# Mutating a minibinder against a bacterial SCP2 domain

The binder covered a largely hydrophobic patch on a bacterial SCP2 domain-containing protein, formed by two helical stretches and the strand between them, with charged side chains around the rim.

Target: METPSDIFARIEKKIWERFEEFSGINSVYKFILDGPSGGIWIVDLRKDSFGVRLGEEEADCTVRILDEDFVKLANRRLKAEYAFIMGKVRLYGDIRLATKLGGLLKG

Starting binder: MEPEKYAARYGKTPNLQYGDKMIEFVFEDGKLYLIDYEWKDGKWVKLSKKEITIEEAIERVKEFFKKVKEDLDNQ

Predicted starting complex, target first:
């Protein structure tokens, strides 16, 4: 069964494979996952610090979600709009960056 | 006080703000409501409150993000 760590590993691979596309966003995402497989992941799309890492940092867009719901979102088993309305995903910060989450998370 | 130009929030209720417009989803007595707001004269003014289905709410969120994405693509 795919874990949050597995998903972030493939996100890191994807952003490096499509470096020009993702570095063009030039912003920082923070993912706060609650639950036994949770943690705080930073997806940094700025050219000078580009990559995925664990840890607490300031971000331009923060997503807070339960670890199992994150896995469902990443695997298209939970509709993002539904999750937002039902309070399963909490978004903070620049909403323009939120429009790019689908391309970042799906794999 | 001026609102943030682009914000998504989840305080007590899920809400989305873009410019001088905001929408909020509220559950009351087992029913889902959409509340539309406009920023006027230093405060959020409620324009409407209407009961909607979850399917309608999903479409409204999609429409909101589509508009944001279109504006972003045109910058």
């Amino acid at each position: 069964m795919e874990t949050p760590s597995d998903i972030f590993a493939r996100i890191e691979k994807k952003i490096w494979e499509r470096f020009e596309e993702f570095s063009g966003i030039n912003s920082v995402y923070k993912f706060i996952l609650d639950g036994p497989s949770g943690g705080i992941w930073i997806v940094d799309l700025r050219k000078d610090s580009f990559g995925v890492r664990l840890g607490e940092e300031e971000a331009d867009c923060t997503v807070r979600i339960l670890d199992e719901d994150f896995v469902k979102l990443a695997n298209r088993r939970l509709k993002a709009e539904y999750a937002f309305i039902m309070g399963k995903v909490r978004l903070y910060g620049d909403i323009r960056l939120a429009t790019k989450l689908g391309g970042l998370l799906k794999g | 006080m001026e609102p943030e130009k682009y914000a998504a929030r989840y305080g007590k209720t899920p809400n989305l703000q873009y410019g001088d417009k905001m929408i909020e989803f509220v559950f009351e007595d087992g029913k889902l409501y959409l509340i539309d707001y406009e920023w006027k004269d230093g405060k959020w003014v409620k324009l409407s409150k209407k009961e909607i289905t979850i399917e309608e709410a999903i479409e409204r969120v999609k429409e909101f993000f589509k508009k944001v994405k279109e504006d972003l693509d045109n910058q």

All structures and binding effects here were computed rather than measured. Each candidate was made from, and compared with, the current lead, initially the starting binder. Residues numbered up to 75 below are the binder's, and those from 79 upward are the target's.

## Leucine 16 to tyrosine, phenylalanine 65 to tyrosine

Strand residue Leu16 packed against the target's Phe84, and helix residue Phe65 against Ile95, Ala98 and Thr99. The predicted effect was strongly negative, with no reliable binding pose. Burying new hydroxyls may have been costly, though neither mutation was tested alone.

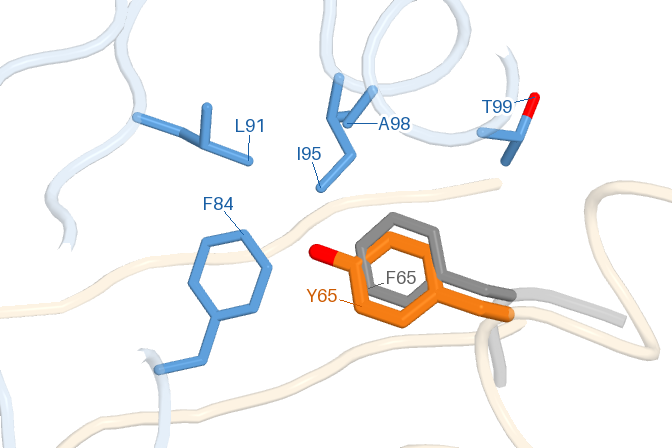
Phenylalanine 65 to tyrosine, with the old side chain gray, the new one orange, and target Phe84, Leu91, Ile95, Ala98 and Thr99 blue. The close-ups each come from a single predicted structure, whose polar contacts are dashed; only those that persist from model to model count as bonds in the text.

## Isoleucine 54 to glutamate, lysine 62 to serine

In the binder's helix, Ile54 touched Tyr82 and Ile85, while Lys62 touched Glu81 near the like-charged Lys79. Predicted affinity hardly moved. Glu54 kept Tyr82 and Ser62 kept Glu81; relief of charge repulsion perhaps offset the lost Ile85 contact.

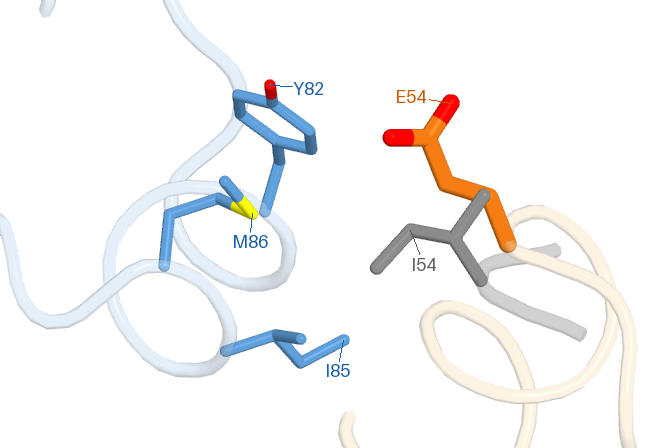
Isoleucine 54 to glutamate, with target Tyr82, Ile85 and Met86.

## Alanine 8 to leucine, leucine 16 to phenylalanine

Strand residue Ala8 had no steady contact, and Leu16 lay against Phe84. This candidate was expected to reduce affinity. Leu8 reached Leu91 and Ile95, but Phe16 only grazed Phe84 and the binder shifted, suggesting that the added bulk fitted poorly.

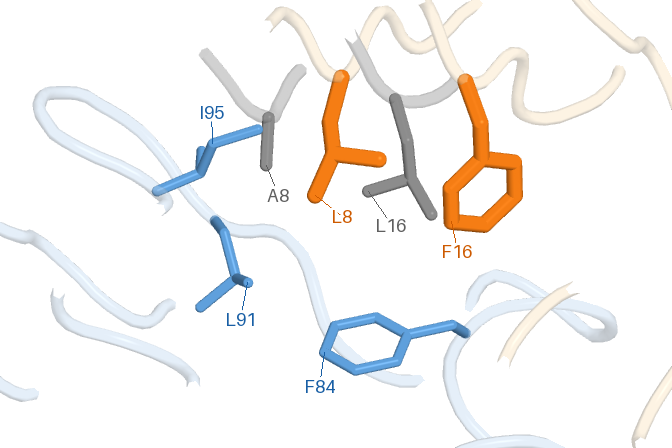
Alanine 8 to leucine and leucine 16 to phenylalanine, with target Phe84, Leu91 and Ile95.

## Alanine 7 to methionine

Ala7, on the first strand, made no consistent contact. The predicted effect was neutral. Met7 reached the target's Gly93, apparently too peripheral a contact to matter.

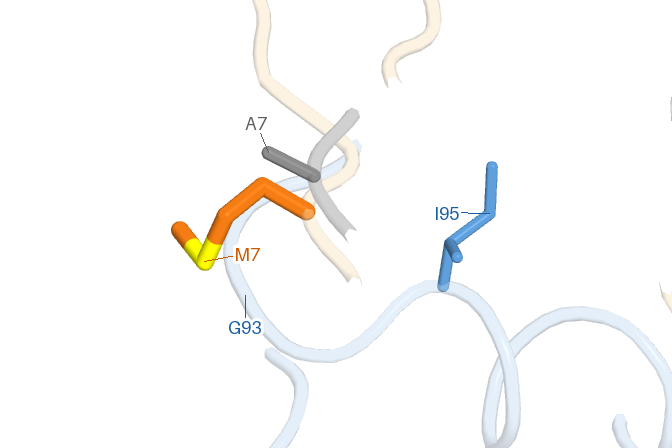
Alanine 7 to methionine, with target Gly93 and Ile95.

## Leucine 32 to threonine, valine 61 to lysine

Strand residue Leu32 and helix residue Val61 both met Ile85, and Val61 also touched Glu81. Affinity was expected to fall sharply, and no dependable pose emerged. Polar groups probably suited the hydrophobic surroundings of Ile85 poorly.

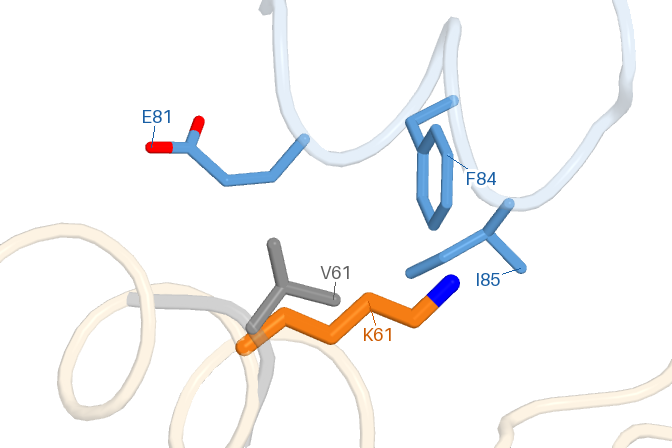
Valine 61 to lysine, overlaid on the earlier design's pose, with target Glu81, Phe84 and Ile85.

## Phenylalanine 25 to threonine

From the third strand, Phe25 rested on Ile85. This single mutation had a large negative predicted effect, leaving the pose uncertain. Losing the ring likely opened a cavity at the interface or within the binder.

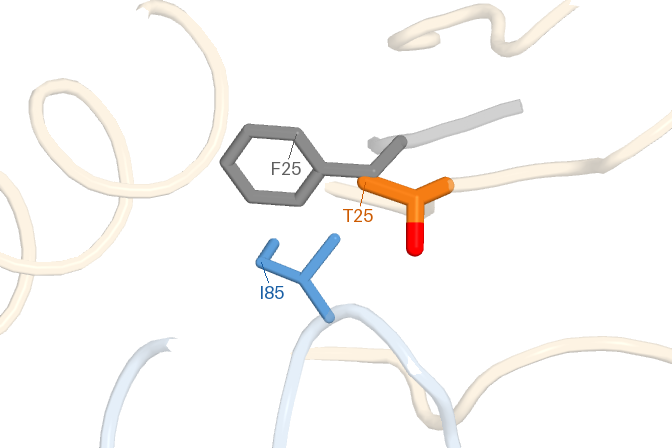
Phenylalanine 25 to threonine, with target Ile85.

## Isoleucine 58 to valine

Helix residue Ile58 contacted Lys79, Glu81 and Tyr82. Expected affinity stayed about level. Val58 retained only Tyr82, and the binder shifted, trading some Ile85 contacts for Phe84 contacts that may have compensated.

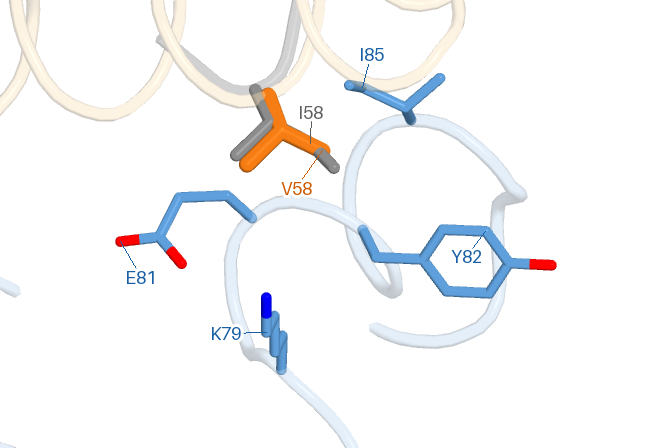
Isoleucine 58 to valine, with target Lys79, Glu81, Tyr82 and Ile85.

## Proline 14 to tyrosine

Loop residue Pro14 sat against Phe84 and Ile85. The mutation was expected to reduce affinity greatly. Tyr14 instead touched Gly87 and Arg90 and hydrogen-bonded to the Gly87 backbone, evidently a poor exchange for proline's hydrophobic fit and rigidity.

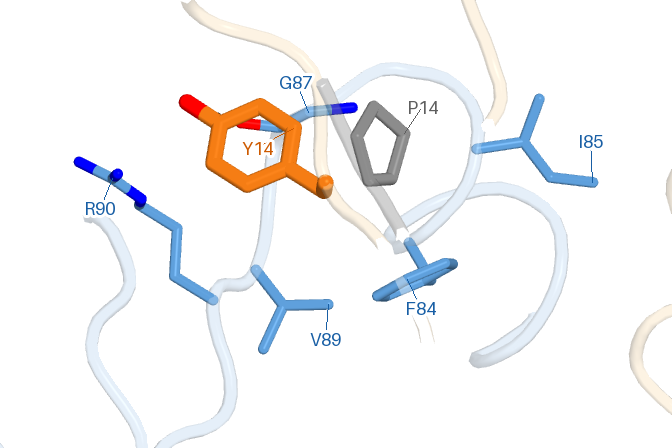
Proline 14 to tyrosine, with target Phe84, Ile85, Gly87, Val89 and Arg90.

## Arginine 9 to glutamate, phenylalanine 27 to lysine

Of these strand residues, Arg9 had no steady partner and Phe27 packed against Met86. Together the mutations made little predicted difference. Glu9 brushed Leu91 and Lys27 scarcely reached Met86, so that packing seemed dispensable.

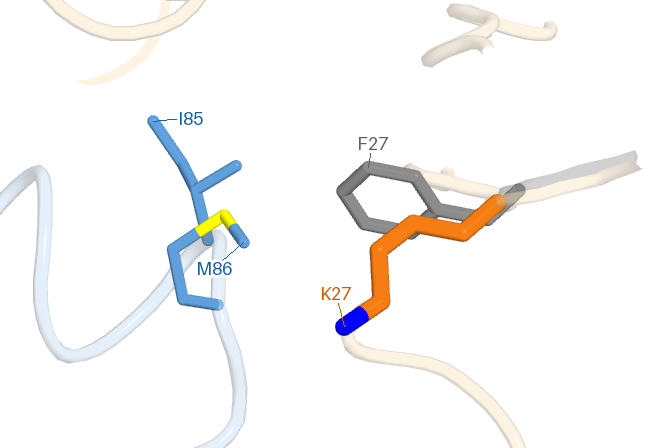
Phenylalanine 27 to lysine, with target Ile85 and Met86.

## Valine 61 to alanine

Val61 lay against Glu81 and Ile85. Here the predicted effect was negative. Ala61 kept only Glu81, and as the binder shifted, Leu32 and Ile54 also lost Ile85. Valine probably helped seat that target side chain.

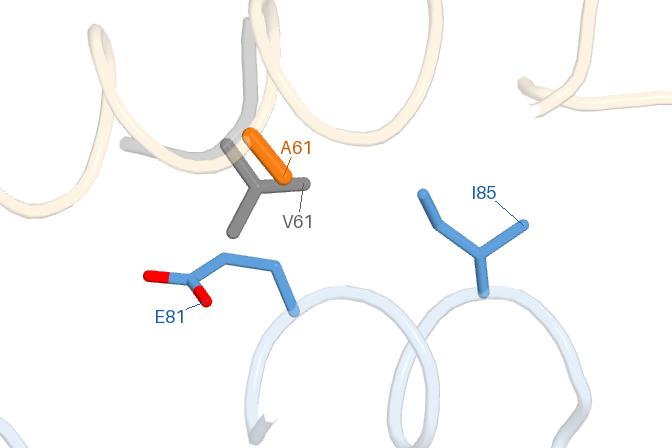
Valine 61 to alanine, with target Glu81 and Ile85.

## Aspartate 71 to glutamate

Asp71, late in the helix, had no lasting target contact. No real affinity change was predicted. Glu71 likewise found no partner, as might be expected for a conservative swap away from the interface.

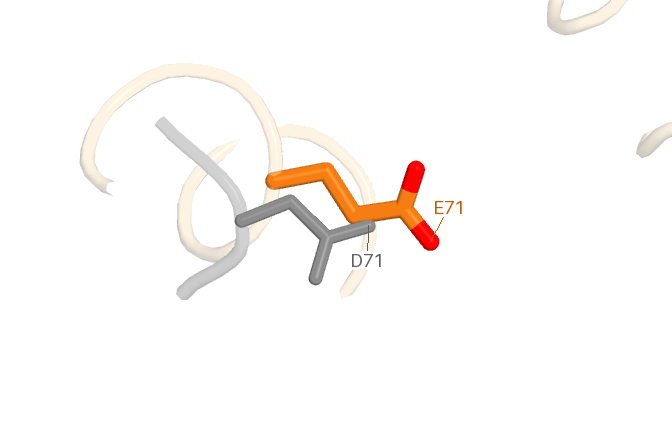
Aspartate 71 to glutamate, with no target residue near enough to draw.

## Valine 68 to tryptophan

Helix residue Val68 touched Arg96 and Thr99. The mutation was expected to enhance affinity, and this candidate became the current lead. Trp68 kept both partners and added Ile95, its broad ring likely covering more nonpolar surface. The binder also shifted, bringing Ala8 onto Phe84 and letting Tyr10 hydrogen-bond to the Leu91 backbone.

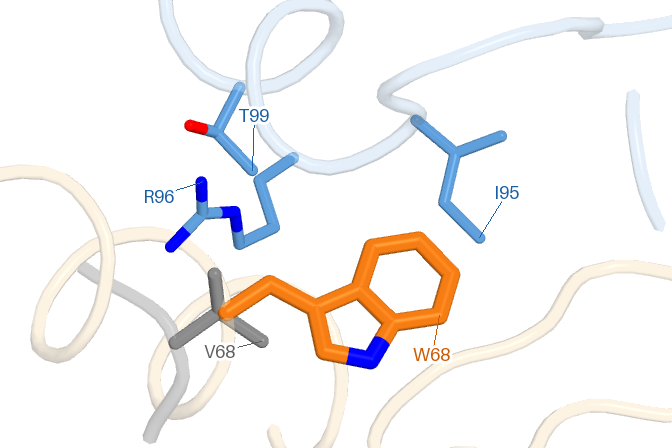
Valine 68 to tryptophan, with target Ile95, Arg96 and Thr99.

## Phenylalanine 27 to threonine, leucine 72 to glutamate

In the Trp68 lead, Phe27 contacted Ile85 and Met86, while helix residue Leu72 contacted Arg96, Leu97 and Lys100. A steep drop in affinity was predicted. Thr27 lost its contacts, and Glu72 formed a salt bridge with Lys100, which apparently could not replace the pair's lost packing.

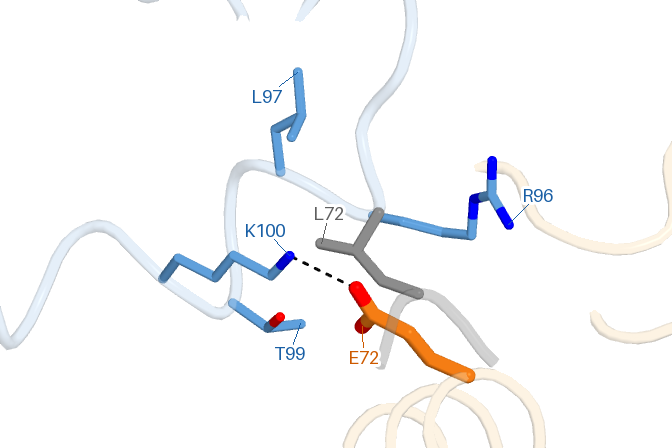
Leucine 72 to glutamate, with target Arg96, Leu97, Thr99 and Lys100.

## Alanine 57 to tyrosine

Ala57, in the helix, just brushed Ile85. The predicted effect was severely negative, and the binder found no convincing pose. There was probably no room for a ring here.

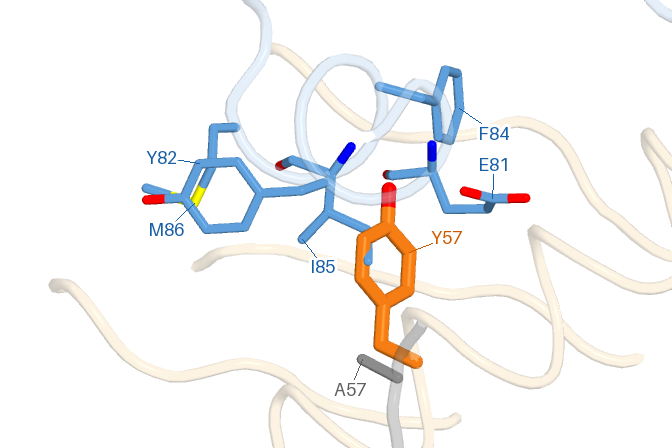
Alanine 57 to tyrosine, overlaid on the earlier design's pose, with target Glu81, Tyr82, Phe84, Ile85 and Met86.

## Alanine 7 to asparagine, leucine 72 to valine

Ala7 grazed Ile95, and Leu72 spanned Arg96, Leu97 and Lys100. This pair was expected to reduce affinity substantially. Asn7 still only grazed Ile95, while Val72 kept just Arg96. Valine's shorter reach and weaker helix preference may have contributed.

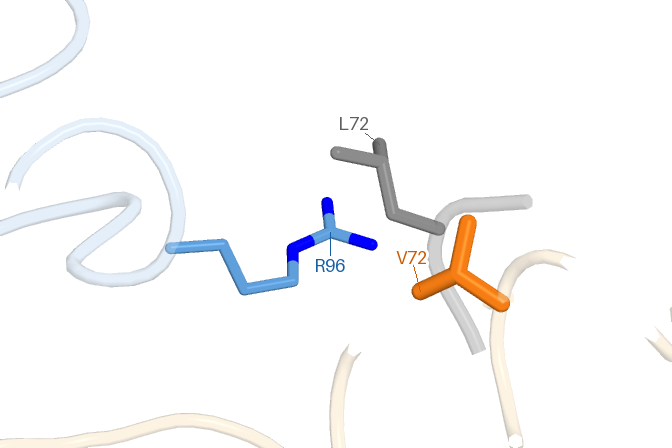
Leucine 72 to valine, with the old binder overlaid on the new pose and target Arg96 drawn.

## Alanine 8 to methionine, leucine 72 to methionine

Ala8 rested on Phe84, and Leu72 on Arg96, Leu97 and Lys100. For this candidate, the predicted effect was heavily negative. Met8 added Leu91 and Met72 kept leucine's partners, though Trp68 lost Arg96. These contacts do not readily explain so large a decline.

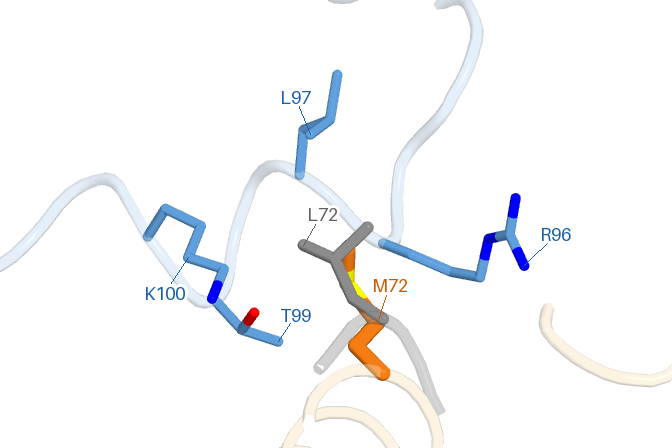
Leucine 72 to methionine, with target Arg96, Leu97, Thr99 and Lys100.

## Isoleucine 58 to glycine

Ile58 now packed against Glu81 and Tyr82. Removing its side chain left predicted affinity essentially unchanged. Gly58 only skimmed those residues and Ile85; as with valine earlier, the result suggested that this position contributed little.

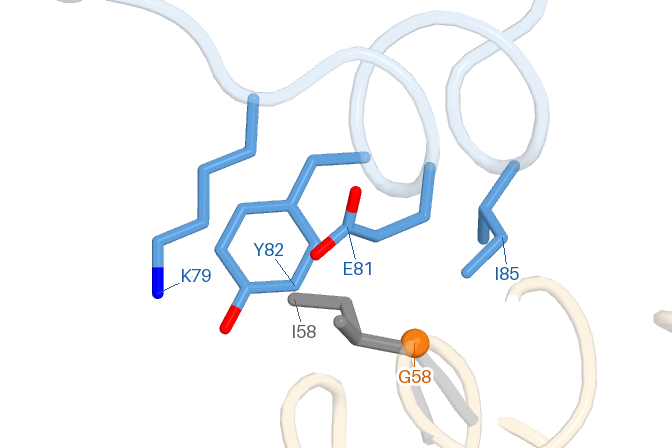
Isoleucine 58 to glycine, with target Lys79, Glu81, Tyr82 and Ile85.

## Arginine 9 to tyrosine

Arg9 made glancing contact with Phe84. The expected effect was negligible. Tyr9 packed against Phe84, Gly87 and Arg90 and hydrogen-bonded to Arg90, but neighboring Tyr10 lost Phe84, Arg90 and its Leu91 hydrogen bond. Gains and losses plausibly cancelled.

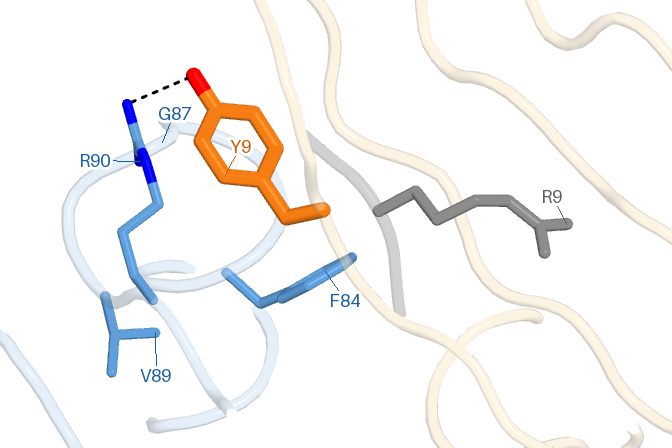
Arginine 9 to tyrosine, with target Phe84, Gly87, Val89 and Arg90.

## Tyrosine 10 to tryptophan, glutamine 75 to glutamate

Loop residue Tyr10 touched Phe84, Val89 and Arg90 and hydrogen-bonded to the Val89 and Leu91 backbones. The terminal Gln75 hydrogen-bonded to Arg96. The predicted effect was positive, and both mutations were kept. Trp10 lay along Arg90, Leu91 and Tyr92, while Glu75 formed a salt bridge with Arg96. Aromatic packing, charge pairing or both could have been responsible.

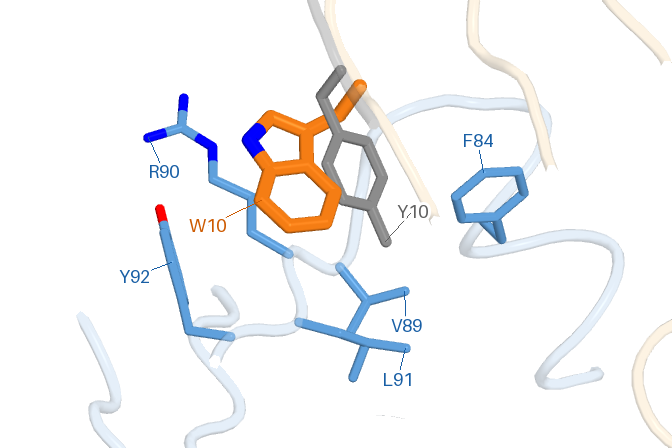
Tyrosine 10 to tryptophan, with target Phe84, Val89, Arg90, Leu91 and Tyr92.

## The final design and the target's preferences

The best design carried valine 68 to tryptophan, tyrosine 10 to tryptophan and glutamine 75 to glutamate. Its interface was modelled with confidence, and its predicted affinity was far above that of the starting binder.

Final binder: MEPEKYAARWGKTPNLQYGDKMIEFVFEDGKLYLIDYEWKDGKWVKLSKKEITIEEAIERVKEFFKKWKEDLDNE

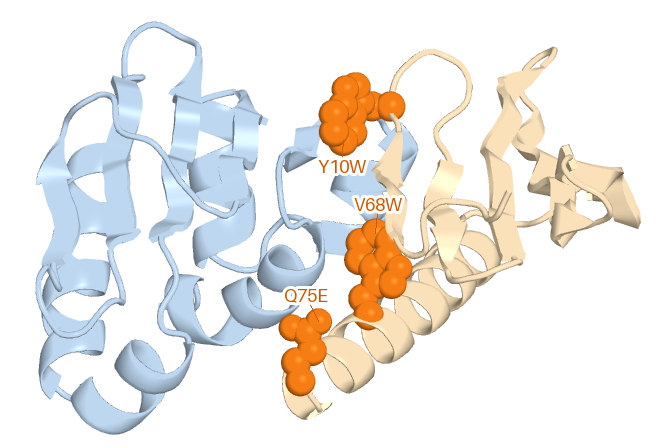
The final complex, with the target pale blue, the binder pale orange and the mutated side chains as orange spheres.

The predictions favored a snug hydrophobic seat for the target's Phe84 and Ile85: proline at binder position 14, phenylalanine at 25, valine at 61 and a small residue at 57. On paired evidence only, they also favored keeping Ala8, Leu16, Leu32, Phe65 and Leu72.

Beyond that center, they favored tryptophan at 68 against the target's Ile95, Arg96 and Thr99 and, as a pair, tryptophan at 10 along the target's strand with glutamate at 75 beside Arg96. Binder positions 9, 58 and 71 tolerated the changes tried, as did 54 and 62 together.

The predictions disfavored crowding or hollowing out the seat around Ile85, and giving up hydrophobic packing there for polar contacts.